# Side-chain swaps in a nanobody against 8-oxo-dGTP diphosphatase

This site on 8-oxo-dGTP diphosphatase posed a problem of mixed chemistry: aromatic and aliphatic side chains lay among charges of both signs, so a binder had to cover nonpolar surface without stranding polar groups away from water.

Target sequence: MKKYNIIVVFDKTEKRILMCKRAKNPFKGKFNFVGGKVEQGETEDAAAYRELYEETGISKEDIILTRLMDFKYYTNDLELEVYSGKLNKDVTLVEEINKLSWIDRTENFCDMERFAGKSNIEHILQIVESYKEVTLK

Starting nanobody: EVQLVESGGGLVQPGGSLTLSCAASGFTISDYILAWYRQAPGKKRELVAGVDSGELTEYMDSVKGRFTISRDNAKNSVYLQMNSLRAEDTAVYYCAAIFELIAPAEYWGQGTLVTVSS

Predicted complex (target, then binder):
């Protein structure tokens, strides 16, 4: 089963979500979460911190990531590992390939003109917030 | 086992038409962006057309109005209708599926050759 992660990052206020803007066609400009592939020989937690650092410059000193849940897409031979956390300080973001934006939690994340994944982004955010005492430390 | 298998390529005269098909097996396409790419000899692979899970479409400029991408989730397939073909459309055409929530999660076909020649 191929393993991928997404990392749901809240700012210190918990009111804004860090998202990246797709740099490549097709559908350049749509927002989704930070994340990537878990490589062979890499622990899932290490992969989450590595992807976050590579894409955003956010390091282990800036945030504690909690693995909340896994979505297993058995018909797709794919596992999606959901991490979340809250920044403990203001940080200067360092973009890799994708542009980064702080997006207000009140946005319509089901707007397929702006956001990838249909309703999945909103669904994930609701779950993360339902467990915020664990997921946002 | 995950596979994308392209078919429908061949030799066609300028102004002709072809329909390319791509059948997915070992996964379901419903949460994927589906795309056709092409690569001519000595050139970089380039996006031809894409369709997202909500059926929003994109096309490269040179194929707009001539090519139509469509998806059939029930048949687990994506199609490229190519009309008014030109010599510059000659290439190997590849089907791709990109997991919409996470871009690195993608699958690729092996390609089908389209030759447009008089």
């Amino acid at each position: 089963m191929k393993k991928y992660n997404i990392i749901v990052v809240f700012d210190k206020t918990e009111k804004r979500i860090l998202m990246c803007k797709r740099a490549k066609n097709p559908f350049k400009g749509k927002f989704n979460f930070v994340g990537g592939k878990v490589e062979q020989g890499e622990t899932e937690d290490a992969a989450a911190y590595r992807e976050l650092y590579e894409e955003t410059g956010i390091s282990k000193e800036d945030i504690i990531l909690t693995r909340l849940m896994d979505f297993k897409y058995y018909t797709n031979d794919l596992e999606l590992e959901v991490y979340s956390g809250k920044l403990n300080k203001d940080v200067t973001l360092v973009e890799e390939i994708n542009k980064l934006s702080w997006i207000d939690r009140t946005e319509n994340f089901c707007d397929m003109e702006r956001f990838a994944g249909k309703s999945n982004i909103e669904h994930i955010l609701q779950i993360v917030e339902s467990y915020k005492e664990v997921t946002l430390k | 086992e995950v596979q994308l298998v392209e078919s429908g390529g061949g030799l066609v005269q300028p102004g002709g038409s072809l329909t390319l098909s791509c059948a997915a097996s070992g996964f379901t396409i419903s949460d994927y962006i589906l795309a056709w790419y092409r690569q001519a000899p000595g050139k970089k692979r380039e996006l031809v057309a894409g369709v997202d899970s909500g059926e929003l479409t994109e096309y490269m400029d040179s194929v707009k109005g001539r090519f139509t991408i469509s998806r059939d989730n029930a048949k687990n397939s994506v199609y490229l209708q190519m009309n008014s073909l030109r010599a510059e459309d000659t290439a190997v055409y590849y089907c791709a599926a990109i997991f919409e929530l996470i871009a690195p999660a993608e699958y690729w076909g092996q390609g089908t050759l389209v030759t447009v020649s008089s």

All structures and binding outcomes were computational estimates, and none was measured. Residues were numbered sequentially along each chain, not by an antibody scheme. Every swap was made in the binder, whose binding loops are CDR1 to CDR3, and each mutant was compared with the parent sequence, the best design at that point.

## 1. Tyr32Val, Asp52Glu and Glu100Leu

Binder Tyr32 grazed target Asn76 and Leu78, Asp52 met target Phe27 and formed a salt bridge with Lys30, and Glu100 rested on target Gly117. Computed binding went down sharply. No reliable pose emerged, leaving the cause unresolved.

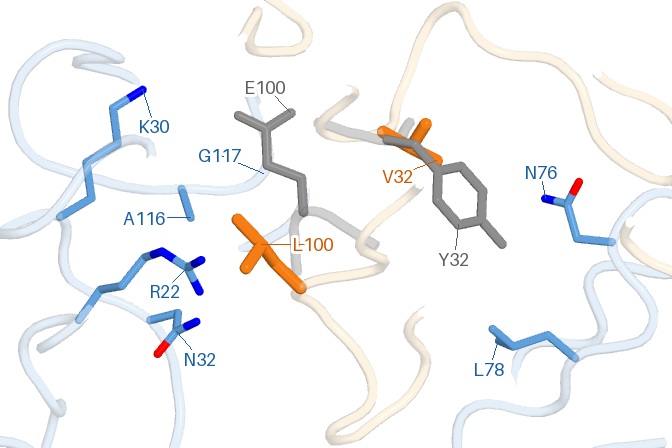
Glu100Leu and Tyr32Val, overlaid on the parent pose near target Gly117 and Asn76, with old side chains gray, new ones orange and target residues blue. The close-ups each come from a single predicted structure, whose polar contacts are dashed; the text follows the consensus of the predictions, so the two can differ.

## 2. Thr28Gln, Ser53Asp and Glu100Leu

Binder Thr28 hydrogen-bonded to target Asn76, while Ser53 and Glu100 lay against target Lys118 and Gly117, respectively. The swaps were predicted to impair binding. This mutant could not be placed confidently, so contacts offered no explanation.

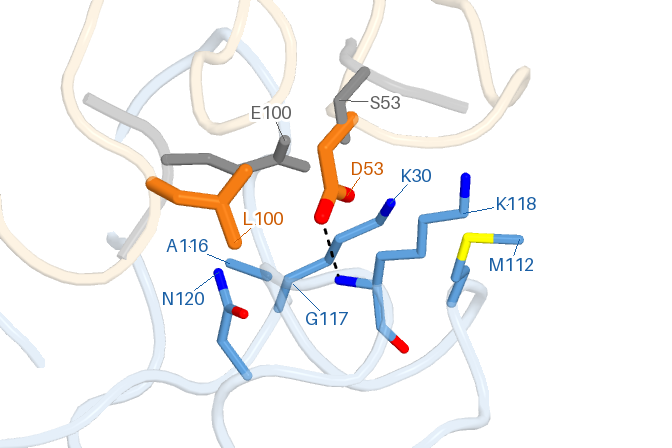
Glu100Leu and Ser53Asp near target Gly117 and Lys118.

## 3. Gly54Val

Gly54 in CDR2 only brushed target Met112. With valine, computed binding was essentially unchanged, and the parent sequence stayed. Valine contacted target Met112 and Lys118, and the backbone of binder Ser30 hydrogen-bonded to that lysine, but these additions apparently brought no net benefit.

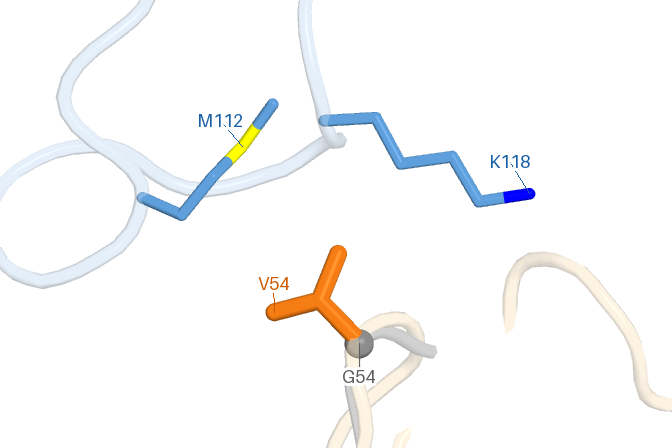
Gly54Val beside target Met112 and Lys118.

## 4. Phe27Ser

The binder's Phe27, in CDR1, leaned on target Asn76 and shared a backbone hydrogen bond with Thr75. The swap was expected neither to help nor to hurt, and was not kept. Serine still touched Asn76 and bonded to both target backbones, suggesting that the ring was dispensable.

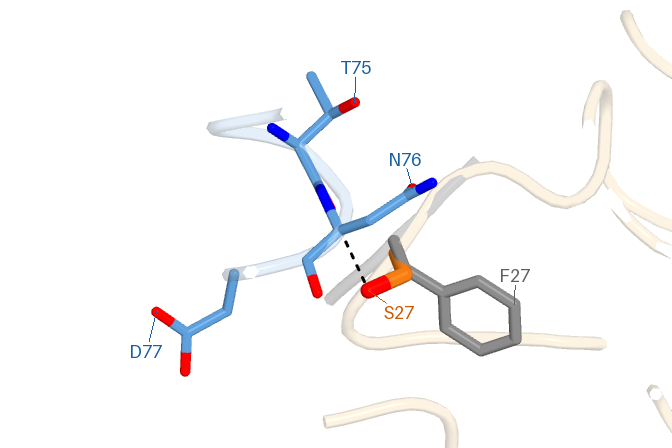
Binder Phe27Ser beside target Thr75 and Asn76.

## 5. Ala103Glu

Ala103 in CDR3 scarcely reached target Arg22 and Asn32. Glutamate was predicted to improve binding and entered the parent sequence. It formed a salt bridge with target Arg22 and a hydrogen bond with Asn98. Pairing the arginine with an opposite charge probably outweighed a lost contact between binder Ser53 and target Lys118.

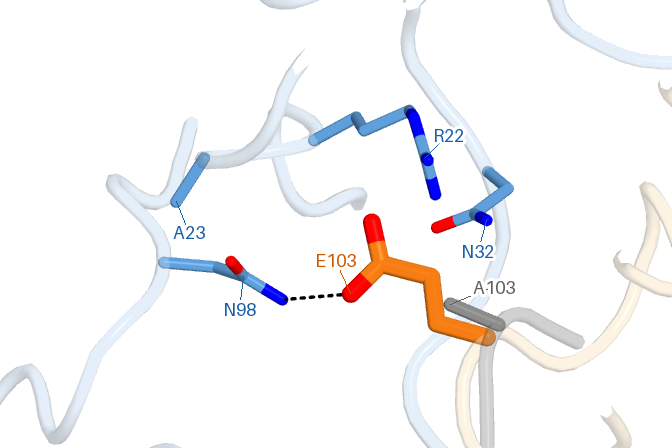
Ala103Glu with target Arg22, Asn32 and Asn98.

## 6. Pro104Glu

The next binder residue, Pro104, made only glancing contact with target Tyr4. The swap was expected to enhance affinity and was carried forward. Glutamate hydrogen-bonded to the backbone of target Lys37, a gain that seemingly exceeded any repulsion from nearby target Glu51.

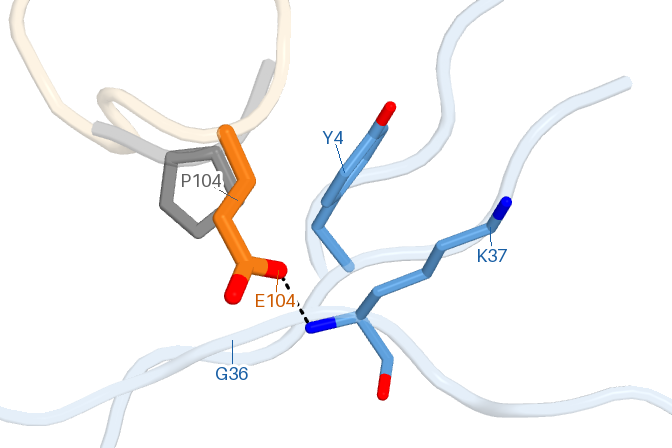
Pro104Glu with target Tyr4, Gly36 and Lys37.

## 7. Phe27Ser, Leu56Pro and Glu58Gln

Binder Phe27 touched target Asn76. In CDR2, Leu56 contacted target Phe27 and Glu113, while Glu58 covered target Pro26 and Phe27, bonding to the latter's backbone. The mutant was inferior by the score.

Binder Ser27 and Gln58 kept their contacts and added hydrogen bonds, whereas Pro56 traded both partners for target Met112. Since Phe27Ser had been neutral earlier, proline's rigidity or the charge removed at position 58 was the likelier cause.

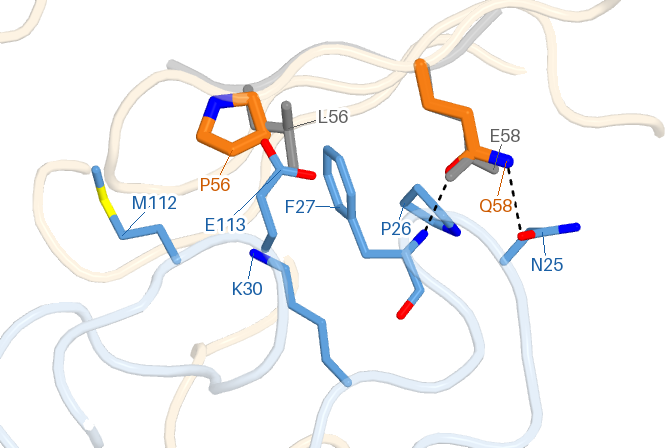
Glu58Gln and Leu56Pro near target Pro26, Phe27, Met112 and Glu113.

## 8. Leu101Asn

Leu101 in CDR3 nestled against target Leu80 and Asn120, its backbone bonded to target Asn32. Asparagine was expected to reduce affinity. Only the backbone bond survived, suggesting that a small polar group could not replace leucine's packing.

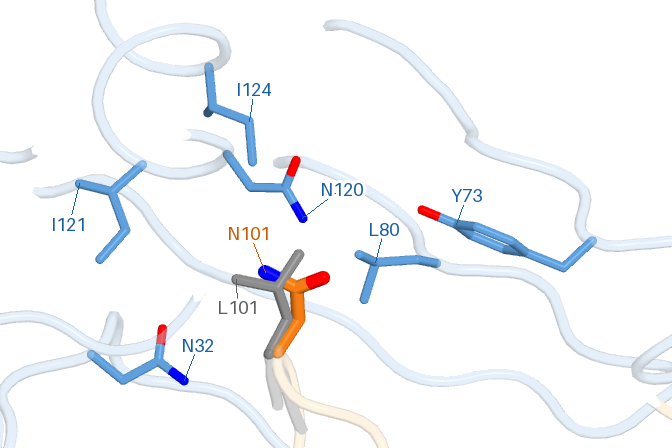
Leu101Asn among target Asn32, Leu80 and Asn120.

## 9. Ser53Trp, Thr57Ile and Phe99Leu

In CDR2, Ser53 skimmed target Met112 and Lys118, and Thr57 grazed target Phe27. Phe99 in CDR3 lay against target Tyr73 and Leu78. Together, the swaps were predicted to impair binding severely.

Tryptophan spread over target Met112, Gly117 and Lys118, and binder Glu100 gained a salt bridge to target Lys30. However, Leu99 missed target Leu78, and binder Ile102 lost target Ile6 and Gly35. Disturbed CDR3 packing may have outweighed the gains, although no single swap could be blamed.

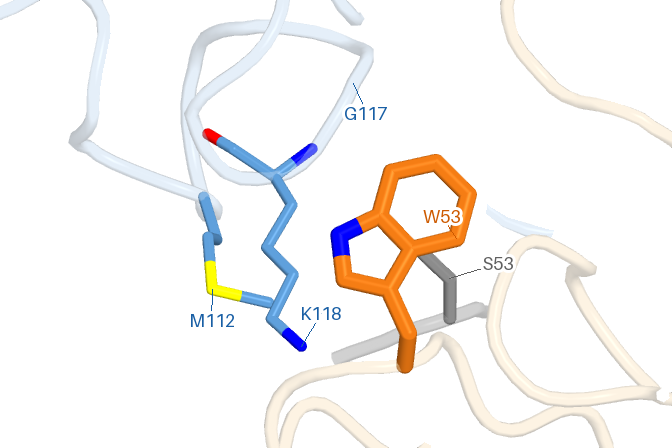
Ser53Trp with target Met112, Gly117 and Lys118.

## 10. Ile102Tyr

Ile102 in CDR3 sat among target Tyr4, Ile6, Gly35 and Leu80. Computed binding went down with tyrosine. The ring reached target Gly36 but lost Ile6 and Leu80, and binder Glu104 lost its bond to target Lys37. This largely nonpolar patch apparently suited a compact aliphatic group better.

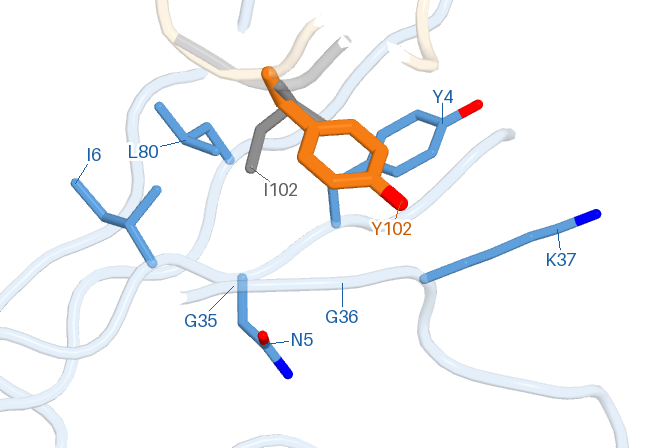
Ile102Tyr among target Tyr4, Ile6, Gly35 and Leu80.

## 11. Ala105Met

Ala105 in CDR3 touched target Tyr4. The mutant was comparable by the score and was not retained. Methionine also reached target Leu78, but binder Ile102 lost target Gly35, perhaps offsetting the gain.

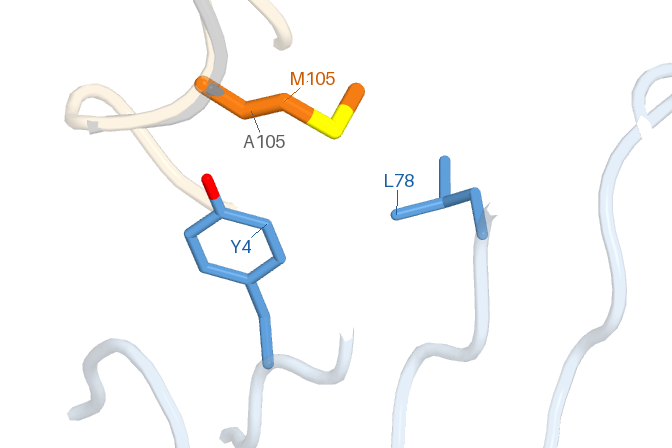
Ala105Met beside target Tyr4 and Leu78.

## 12. Leu101Tyr

This swap replaced the binder leucine lying against target Leu80 and Asn120. Predicted affinity hardly moved, and leucine stayed. Tyrosine preserved the backbone bond, touched target Leu80 and Gly117, and hydrogen-bonded to Asn120. Elsewhere, binder Glu103 gained hydrogen bonds while Ile102 lost target Ile6. Unlike asparagine, tyrosine probably offered enough nonpolar bulk.

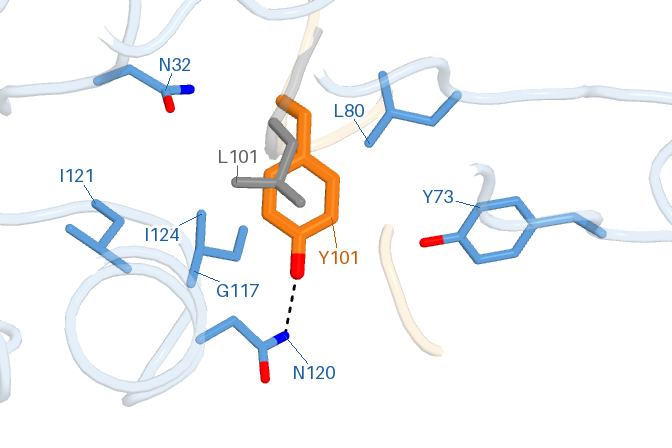
Leu101Tyr among target Leu80, Gly117 and Asn120.

## 13. Leu56Ile, Ile98Leu and Glu104Asp

Binder Leu56 contacted target Phe27 and Glu113, Ile98 brushed target Arg22 and Pro26, and Glu104 bonded to target Lys37. These conservative swaps were expected to hurt binding. Ile56 exchanged target Phe27 for Met112, Leu98 settled on target Pro26, and Asp104 lacked the hydrogen bond. Aspartate's shorter reach was a plausible cause, though it was not tested alone.

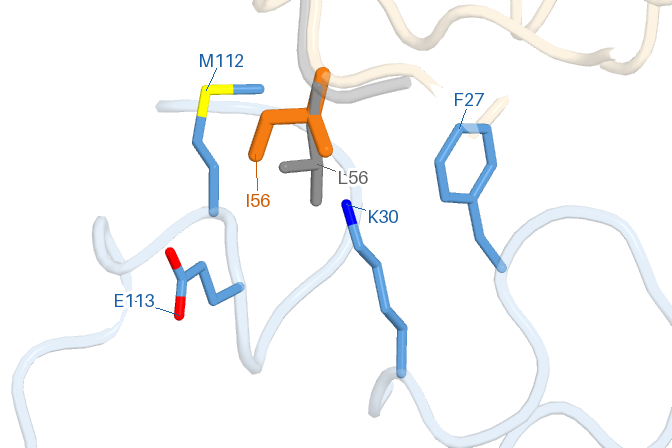
Leu56Ile near target Phe27, Met112 and Glu113.

## 14. Glu55Gly, Leu56Arg and Ala105Leu

Binder Glu55 had no stable target partner, Leu56 rested on target Phe27 and Glu113, and Ala105 touched target Tyr4. Computed binding went up, and this mutant became the parent sequence.

Arg56 formed a salt bridge with target Glu113, Leu105 spanned target Tyr4 and Leu78, and Gly55 remained unengaged. Binder Val2 and Tyr107 gained contacts with target Asn76, while Leu101 and Ile102 lost some packing. Because methionine at 105 had made similar contacts without benefit, the salt bridge was an appealing explanation, but the three contributions were not separated.

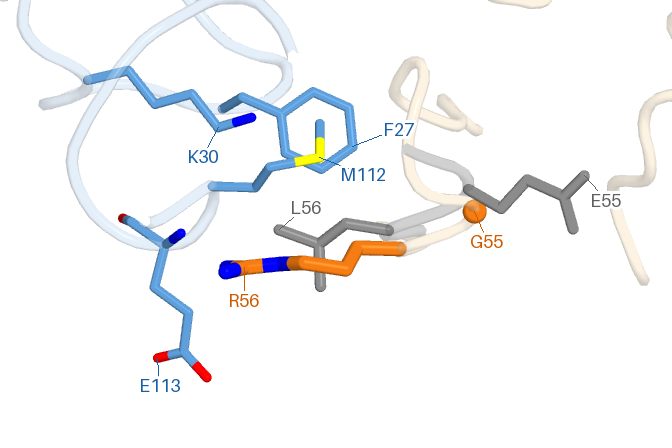
Leu56Arg and Glu55Gly near target Phe27 and Glu113.

## 15. Glu100Leu

Glu100 in CDR3 lay against target Gly117 and hydrogen-bonded to its backbone, while its own backbone bonded to target Asn32. Leucine was expected to reduce affinity greatly. It kept the packing and the Asn32 bond but not the bond to Gly117, implying that the carboxylate mattered. The same swap may have burdened mutants 1 and 2.

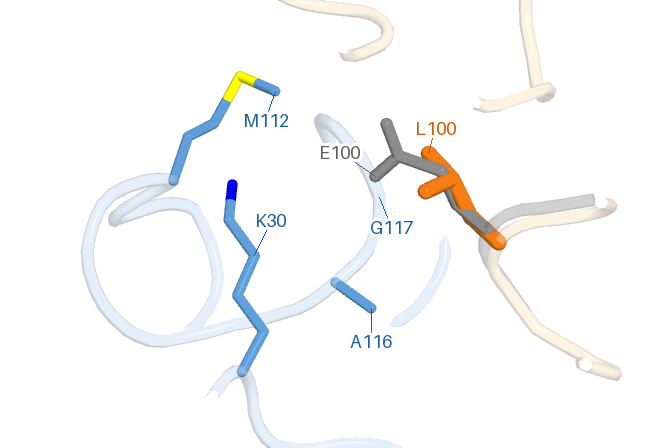
Glu100Leu near target Lys30, Ala116 and Gly117.

## What the predictions favored

The best design carried Glu55Gly, Leu56Arg, Ala103Glu, Pro104Glu and Ala105Leu. It was far superior to the start by the score, with a confidently predicted interface.

Final sequence: EVQLVESGGGLVQPGGSLTLSCAASGFTISDYILAWYRQAPGKKRELVAGVDSGGRTEYMDSVKGRFTISRDNAKNSVYLQMNSLRAEDTAVYYCAAIFELIEELEYWGQGTLVTVSS

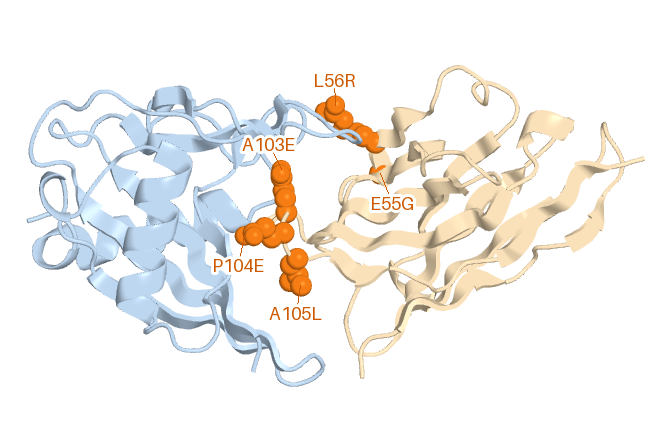
The final complex, with the target pale blue, the binder pale orange and side chains differing from the start as orange spheres.

The predictions favored an interface carried by a CDR3 combining acidic and nonpolar side chains. Glutamates at binder positions 100, 103 and 104 engaged the target's Gly117 backbone, Arg22 and Lys37 backbone. Between them, position 101 suited leucine or tyrosine, and 102 suited isoleucine against target Tyr4, Ile6 and Leu80. Arginine at 56, facing target Glu113, and leucine at 105 were supported only in combination with glycine at 55.

The predictions argued against leucine at binder position 100, asparagine at 101 and tyrosine at 102, and less certainly against shortening Glu104 or pairing a bulky residue at 53 with a smaller one at 99. Extra nonpolar contact at 54 or 105 alone brought no computed gain.